The target is a PadR family transcriptional regulator from Gemmatimonadota.

Target sequence: MSETALPLLKGTVDMLVLKALSWGPMHGFGIALWLEEHSAGTLGLDDSMTYQVLHRLEGKGHIAAKWRITENKRRARFYTLTADGQRYLADQAMAWQRYSSSVTGIMSLRTRPA

Starting binder sequence: SNSIDLEEFREILKDAIRRLRENGVHELADELERVLKNEEIFREFYEFIRERVEDAGLEGSEEQIYRKKRSLIINNYEEFKAERAERQ

Structure prediction before any mutation:
Amino acid sequence: MSETALPLLKGTVDMLVLKALSWGPMHGFGIALWLEEHSAGTLGLDDSMTYQVLHRLEGKGHIAAKWRITENKRRARFYTLTADGQRYLADQAMAWQRYSSSVTGIMSLRTRPA
Amino acid sequence: SNSIDLEEFREILKDAIRRLRENGVHELADELERVLKNEEIFREFYEFIRERVEDAGLEGSEEQIYRKKRSLIINNYEEFKAERAERQ
């Protein structure tokens, strides 16, 4: 596959994982699937990134893991967004909005600003 | 697809290890390498993953299904390790 996507900013996948969990608990493979399906190749996600992010966020206390039994009667680690994680998500989402708006604004300039 | 055979599993596991190392995830890569080198553990992990691939009903292009299988292997290793430890 061609490598035409821009590199991800550090921390971007963290925010996306937290966003996925904002709607309720998910197990790790489910989060990875959700990201794969919603990124559609435009973000250049590597499937090992979800594993790294989950462990980093758990270590920081932004998510917590519990064992649950799935509908197929298999045990899986389910992750939930903690209160601290929700605050971190909100902060990161606002920062991303400012960052992305600034980049887009500069790239949209067609003439030298006065 | 609903299935994964042993040779496909071996190749995807090797690929997963390579990608983890390329991305600096050395601890997991080392653990999976030890699984690859121990036939008993390797066969147990294969059966564990095969069941989950069958349950997942993976869809998409051949490339998308391949990536989903690789992701399933990577993201279910902790469950495998925990389940194996409990059988002691």
């Amino acid at each position: 596959m061609s490598e035409t996507a821009l590199p991800l900013l550090k921390g971007t996948v963290d925010m996306l994982v937290l966003k996925a969990l904002s709607w309720g608990p998910m197990h790790g493979f489910g989060i990875a699937l959700w990201l794969e399906e919603h990124s559609a190749g435009t973000l250049g996600l590597d499937d090992s990134m979800t594993y790294q992010v989950l462990h980093r966020l758990e270590g920081k206390g932004h998510i917590a893991a519990k064992w649950r039994i799935t509908e197929n009667k298999r045990r899986a680690r389910f992750y939930t967004l903690t209160a601290d994680g929700q605050r971190y998500l909100a902060d990161q989402a606002m920062a991303w909005q400012r960052y992305s708006s600034s980049v887009t604004g500069i790239m949209s300039l067609r003439t030298r600003p006065a | 697809s609903n299935s994964i055979d042993l040779e496909e599993f071996r190749e995807i596991l090797k690929d997963a290890i390579r990608r983890l190392r390329e991305n600096g995830v050395h601890e997991l890569a080392d653990e999976l390498e030890r699984v690859l080198k121990n036939e008993e553990i390797f066969r147990e992990f294969y059966e564990f993953i095969r069941e989950r691939v069958e349950d997942a009903g993976l869809e998409g292009s051949e490339e998308q299904i391949y990536r989903k299988k690789r992701s399933l292997i990577i993201n279910n290793y902790e469950e495998f390790k925990a389940e194996r430890a409990e059988r002691q």

All structures and changes in binding described here are computed, and none has been confirmed by measurement.

## Variant 1: R19E, L20H, E51Q and E79F

In the starting binder, Arg19 and Glu51 form salt bridges with target Asp46 and Arg74, respectively, and Leu20 rests on target Ser48. Binder Glu79 lies against target Trp67 and Ala76 and hydrogen-bonds to the backbone of Arg77. Due to these four substitutions, the predicted interaction is undermined, and the starting design remains the incumbent, the best design so far. The variant cannot be placed reliably. Lost polar pairings may contribute, but no substitution can be singled out.

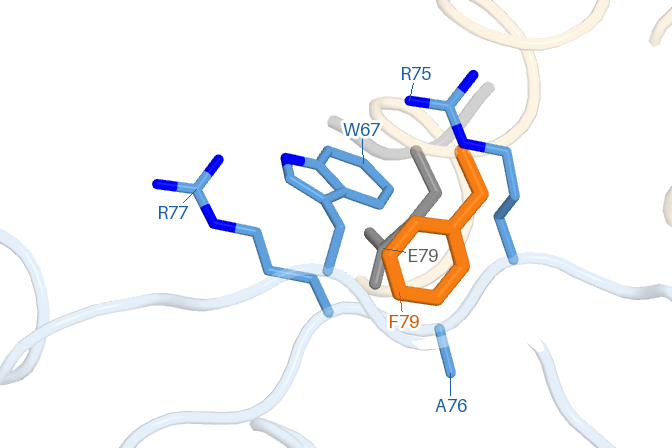
E79F is shown near target Trp67, Arg75, Ala76 and Arg77, with the old side chain gray, the new one orange and the target's residues blue. In every panel, a dashed line is a polar contact in that particular model; some don't hold up in repeat predictions, and the text doesn't count them.

## Variant 2: R52Y

Binder Arg52, in helix 3, touches target Arg74 despite their like charges. Should R52Y be adopted, the target is expected to be held more weakly, so the incumbent stays. No dependable binding mode emerges. Relieving the repulsion might seem helpful, but a rigid aromatic ring may fit poorly here.

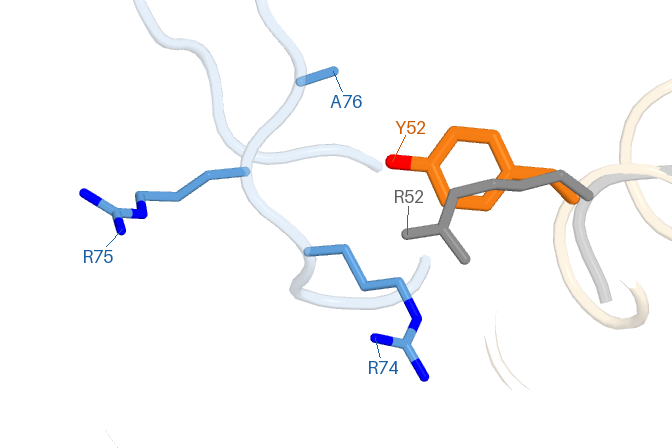
R52Y is shown with target Arg74, Arg75 and Ala76.

## Variant 3: L20F, E78Q, E79M and E83M

Binder Leu20 and Glu79 still make their original contacts. Binder Glu78 only grazes target Tyr51, His55, Trp67 and Arg77, and binder Glu83 brushes target Arg75. In simulations of the complex, this variant is predicted to bind less favorably than the incumbent and is set aside. Its position is uncertain, though removing acids from a helix that faces target arginines is a plausible cost.

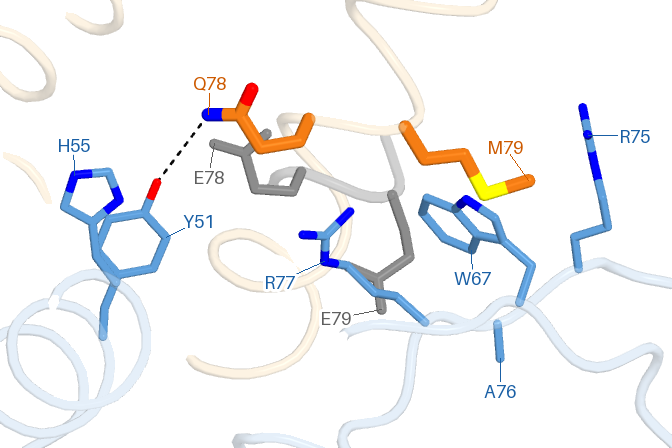
E79M and E78Q are shown with target Tyr51, His55, Trp67, Arg75, Ala76 and Arg77.

## Variant 4: E78D

This substitution shortens the loosely engaged binder Glu78, in helix 4, by one methylene group. Assessed computationally, the E78D binder outperforms the incumbent and replaces it. Asp78 hydrogen-bonds to target His55. The shorter, less flexible side chain probably holds its carboxylate where the histidine can reach it.

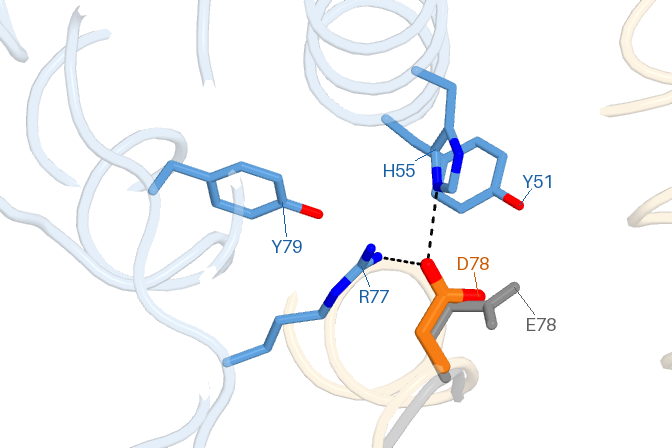
E78D is shown with target Tyr51, His55, Arg77 and Tyr79.

## Variant 5: K68Q

Binder Lys68, in helix 4, leans on target Leu33. Due to K68Q, the modelled interaction is weakened, and the lysine is kept. The variant has no reliable placement. The positive charge may matter beside target Glu36 and Glu37, the latter of which paired with this lysine in the starting model.

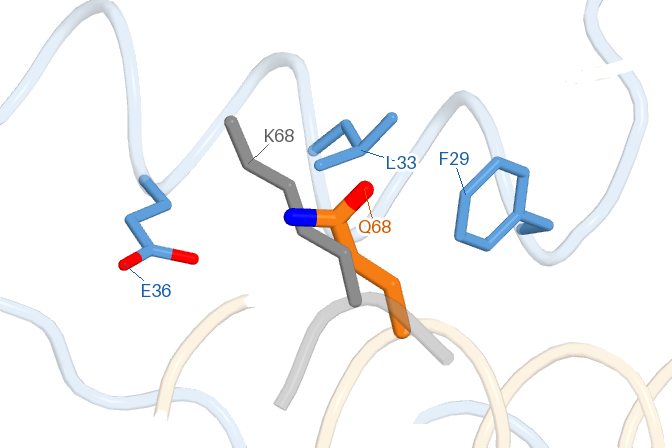
K68Q is shown with target Phe29, Leu33 and Glu36.

## Variant 6: I74H

Binder Ile74 sits against the ring of target Tyr51. Should I74H be adopted, the target is predicted to be held far more weakly, and the substitution is rejected. The modelling does not settle on a complex. A flat, polar imidazole is probably a poor replacement for a branched hydrocarbon covering the tyrosine.

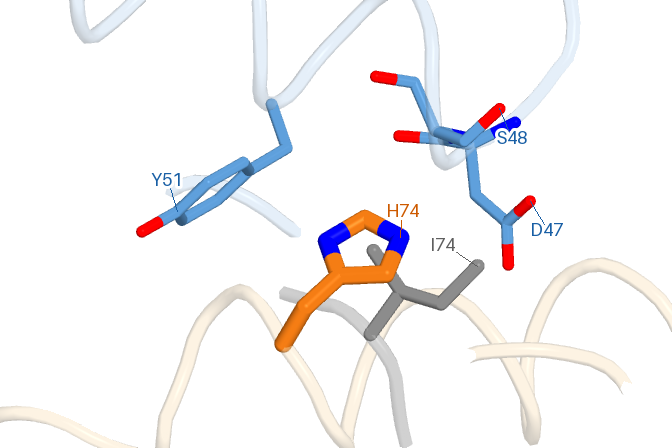
I74H is shown with target Asp47, Ser48 and Tyr51.

## Variant 7: N75M

The neighboring binder residue, Asn75, contacts target Gly28 and Phe29. In simulations, the N75M variant is predicted to bind far more favorably than the incumbent and takes its place.

Met75 keeps those contacts and extends to target Asp47, Thr50, Tyr51 and Leu54. Its flexible, nonpolar chain appears to fill a recess between target helices that the short amide left open. Binder Ser71 and Ile74 also engage target Asp47 more closely, and binder Arg19 gains a backbone hydrogen bond with target Ser48. These gains apparently outweigh the loss of contacts from binder Asn23 to target Asp46 and from binder Leu58 to target Phe29.

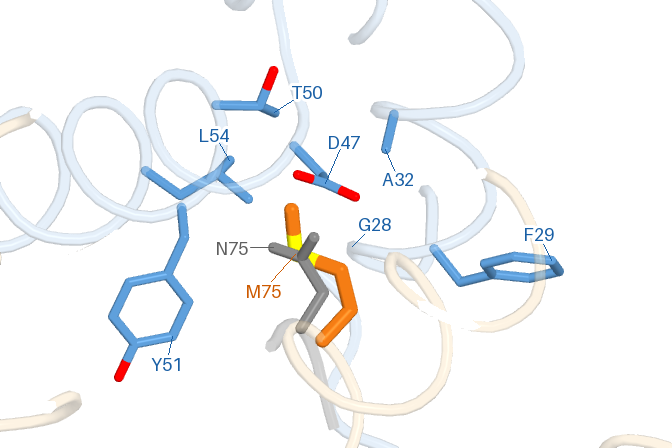
N75M is shown with target Gly28, Phe29, Ala32, Asp47, Thr50, Tyr51 and Leu54.

## Variant 8: G24H, L28V, K68F and E86Y

Binder Gly24, in a loop, skims target Gln52, while binder Leu28 and Lys68 touch target Tyr51 and Leu33, respectively. Binder Glu86 forms a salt bridge with target Arg75. Evaluated in the model, this variant underperforms the incumbent and is dropped. Val28 retains the tyrosine contact and Phe68 adds target Phe29, but His24 and Tyr86 find no lasting partner. The added packing may not repay the loss of the salt bridge and the lysine's charge, although these effects cannot be separated.

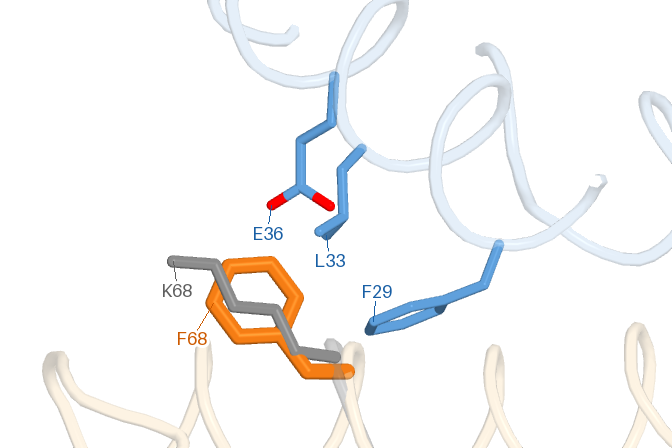
K68F is shown with target Phe29, Leu33 and Glu36.

## Variant 9: E51Y, R52Q, D55S and R67H

Binder Glu51 and Asp55 form salt bridges with target Arg74, which binder Arg52 also touches, and binder Arg67 pairs with target Glu36. Under these substitutions, the predicted interaction is essentially undisturbed, and the incumbent is retained.

Tyr51 of the binder lies against target Arg74, Gln52 scarcely reaches it, and Ser55 disengages. Binder His67 hydrogen-bonds to target Glu36, while binder Glu83 takes up a salt bridge with Arg74. These charged contacts thus seem replaceable when others compensate. The result also suggests that R52Y suffered more from adding tyrosine than from losing arginine.

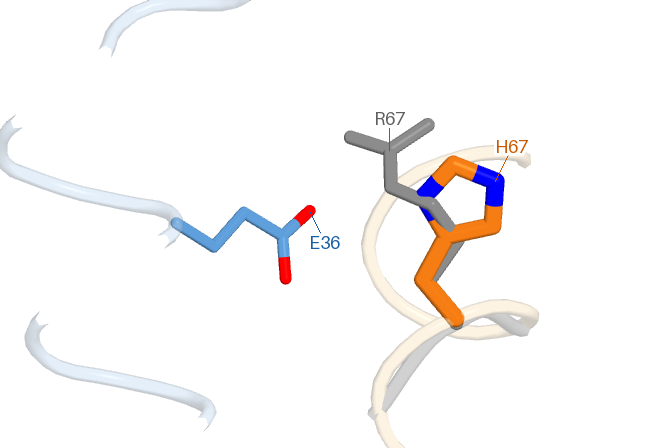
R67H is shown with target Glu36.

## Variant 10: S71A

Binder Ser71 contacts target Phe29 and Asp47, hydrogen-bonding to the latter through both side chain and backbone. Should S71A be adopted, the target is expected to be held about equally tightly, so the serine stays. Ala71 loses only the hydroxyl's hydrogen bond, which suggests that a small, close-fitting residue is sufficient.

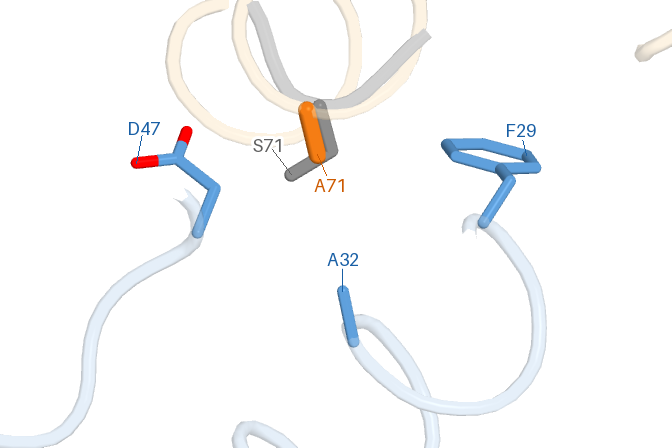
S71A is shown with target Phe29, Ala32 and Asp47.

## Variant 11: E51L, L58F, I74R and A82G

Binder Glu51 pairs with target Arg74, and binder Leu58 lies just within reach of target Phe29. Binder Ile74 now covers target Asp47, Ser48 and Tyr51, and binder Ala82 meets target Trp67. In simulations, this variant is expected to bind far less favorably than the incumbent and is discarded. No trustworthy complex results. I74R is a reasonable suspect given the response to histidine there, but glycine at 82 could also loosen the helix.

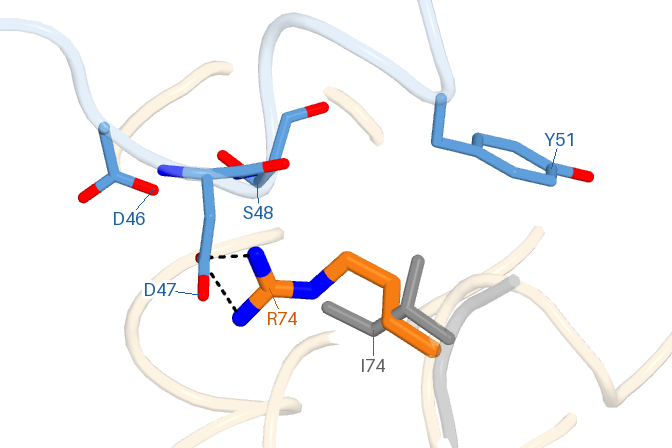
I74R is shown with target Asp46, Asp47, Ser48 and Tyr51.

## Variant 12: R19Q, L20S, N76F and E86D

In binder helix 1, Arg19 pairs with target Asp46, and both it and Leu20 contact target Ser48. In helix 4, Asn76 barely reaches target His27 and Phe29, and Glu86 pairs with target Arg75. Assessed by prediction, this variant outperforms the incumbent, and all four substitutions are carried forward.

Gln19 gives up the salt bridge but lies against Asp46 and hydrogen-bonds to both the side chain and backbone of Ser48. Ser20 largely withdraws, Phe76 settles against His27 and Phe29, and Asp86 preserves the bridge to Arg75. Binder Asn23 regains its hydrogen bond to Asp46, and binder Val25 and Leu28 close on Ser48, while a few other contacts lapse. Both the aromatic packing and the rearranged hydrogen bonds could contribute, and neither is tested alone.

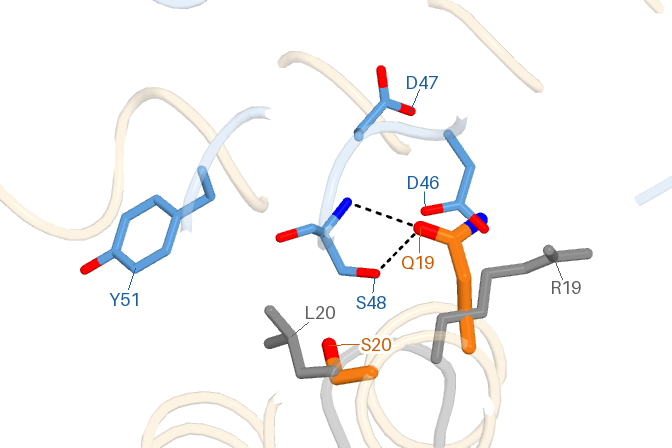
R19Q and L20S are shown with target Asp46, Asp47, Ser48 and Tyr51.

## Variant 13: E79W

Binder Glu79 now hydrogen-bonds to target His27 and the Arg77 backbone, and also rests on Trp67 and Ala76. Due to E79W, the computed interaction is severely undermined, and the glutamate is kept. Trp79 still touches Trp67 and Ala76 but makes neither hydrogen bond, and new contacts from binder Leu58 and Lys68 to target Phe29 do not make up the difference. The site apparently needs a hydrogen-bond acceptor, consistent with the earlier variants bearing phenylalanine or methionine here.

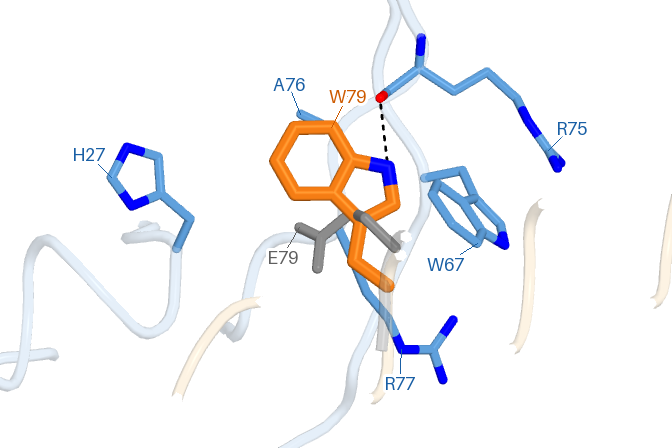
E79W is shown with target His27, Trp67, Arg75, Ala76 and Arg77.

## Variant 14: D55N, F76L, E79R and A82W

Binder Asp55 bonds to target Asn72 and Arg74. Binder Phe76 and Glu79 flank target His27, and binder Ala82 abuts target Trp67. Should these substitutions be adopted, the target is predicted to be held much more weakly, so the incumbent stands. The variant lacks a credible placement. Arg79 would remove the acceptor and put a positive charge near target arginines, and Trp82 may crowd Trp67, but their shares are unknown.

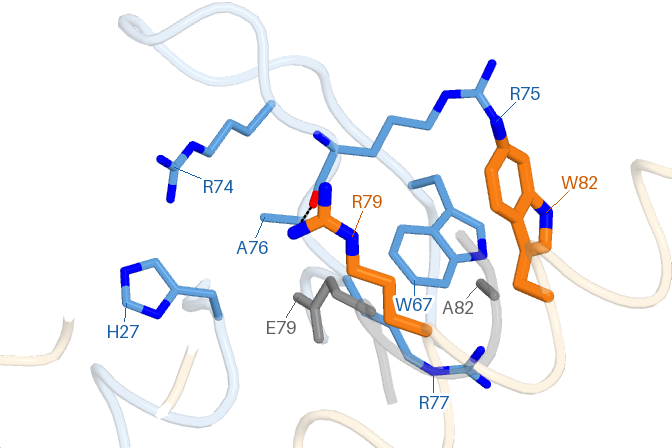
E79R and A82W are shown with target His27, Trp67, Arg74, Arg75, Ala76 and Arg77.

## Variant 15: Q19N

Binder Gln19 lies across target Asp46 and Ser48, hydrogen-bonding to the serine. In simulations, the Q19N variant is predicted to bind about as favorably as the incumbent, which is retained. Asn19 hydrogen-bonds to both target residues, so an amide of either length seems to suit this polar patch.

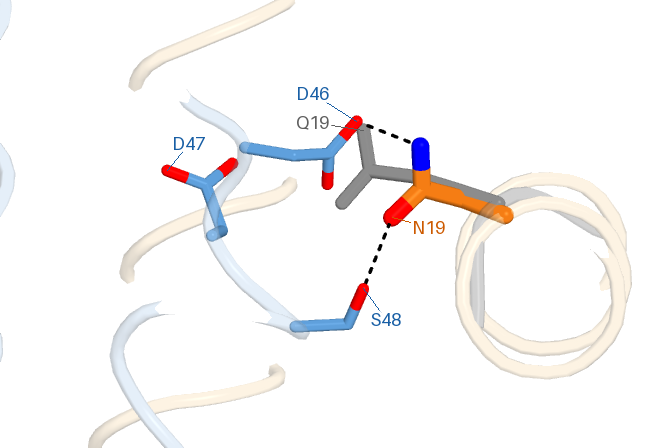
Q19N is shown with target Asp46, Asp47 and Ser48.

## Variant 16: L72I

Binder Leu72 rests against target Phe29. Assessed in the model, the L72I binder performs like the incumbent and does not displace it. Ile72 makes the same contact, suggesting that nonpolar bulk matters more here than where the chain branches.

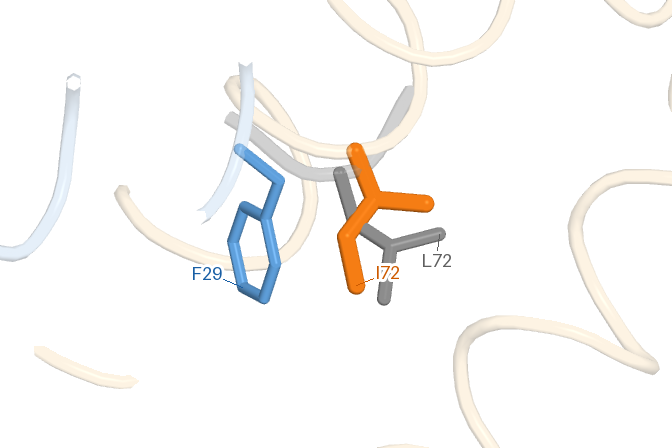
L72I is shown with target Phe29.

## Variant 17: R67L, L72Y, D78Y and A82Q

Binder Arg67, Leu72 and Ala82 meet target Glu36, Phe29 and Trp67, respectively, while binder Asp78 now hydrogen-bonds to both target Tyr51 and His55. Due to these substitutions, the predicted interaction is greatly weakened, and none is kept. The complex cannot be modelled with confidence. Loss of the Asp78 carboxylate and crowding by larger side chains are both possible causes.

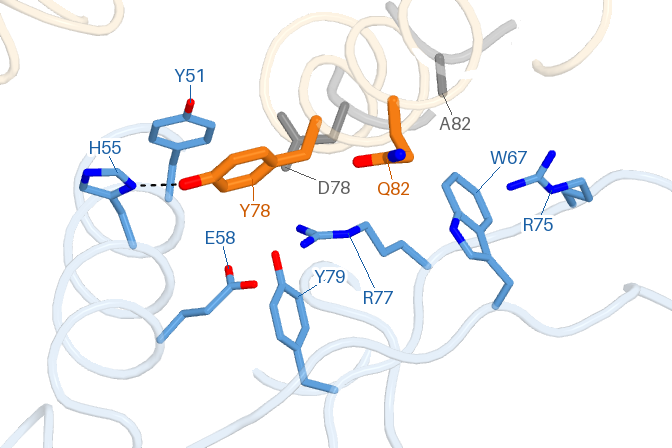
D78Y and A82Q are shown with target Tyr51, His55, Glu58, Trp67, Arg75, Arg77 and Tyr79.

## What the predictions favor

The best design overall is variant 12, which carries R19Q, L20S, N75M, N76F, E78D and E86D. It is predicted to bind far better than the starting design, with a confidently modelled interface.

Final binder sequence: SNSIDLEEFREILKDAIRQSRENGVHELADELERVLKNEEIFREFYEFIRERVEDAGLEGSEEQIYRKKRSLIIMFYDEFKAERADRQ

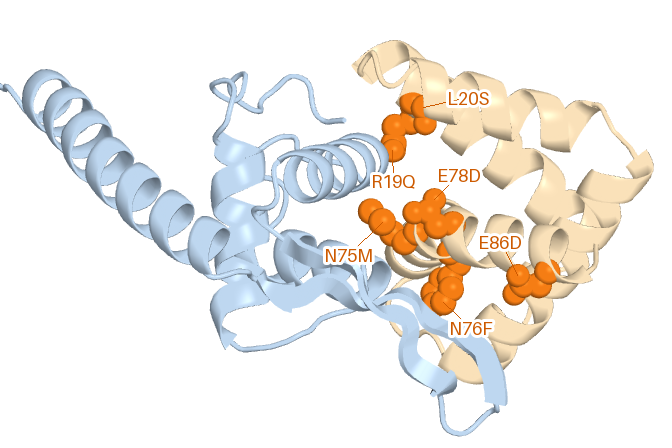
The whole final complex is shown with the target pale blue, the binder pale orange and the side chains that differ from the start as orange spheres.

The predictions favor an interface carried by binder helix 4. The clearest preferences are a long, flexible, nonpolar residue at 75 between target Phe29 and Tyr51, and an aliphatic residue at 74 against Tyr51. Beside these, the target favors a short acid at 78 for His55, and glutamate at 79 for His27 and the Arg77 backbone. Around target Phe29, the binder is well served by a small residue at 71 and leucine or isoleucine at 72, with lysine at 68 against nearby Leu33.

Support is less direct for an aromatic ring at binder position 76, an amide at 19 facing target Asp46 and Ser48, and an acid at 86 facing target Arg75, since these appear together in one improved variant. The salt bridges from binder positions 51, 55 and 67 seem more open to exchange.

The changes to avoid are polar or charged replacements for binder Ile74, loss of the carboxylate at 79, loss of the charge at 68 and tyrosine at 52. Replacing binder Ala82 also warrants caution, although it is tested only alongside other substitutions.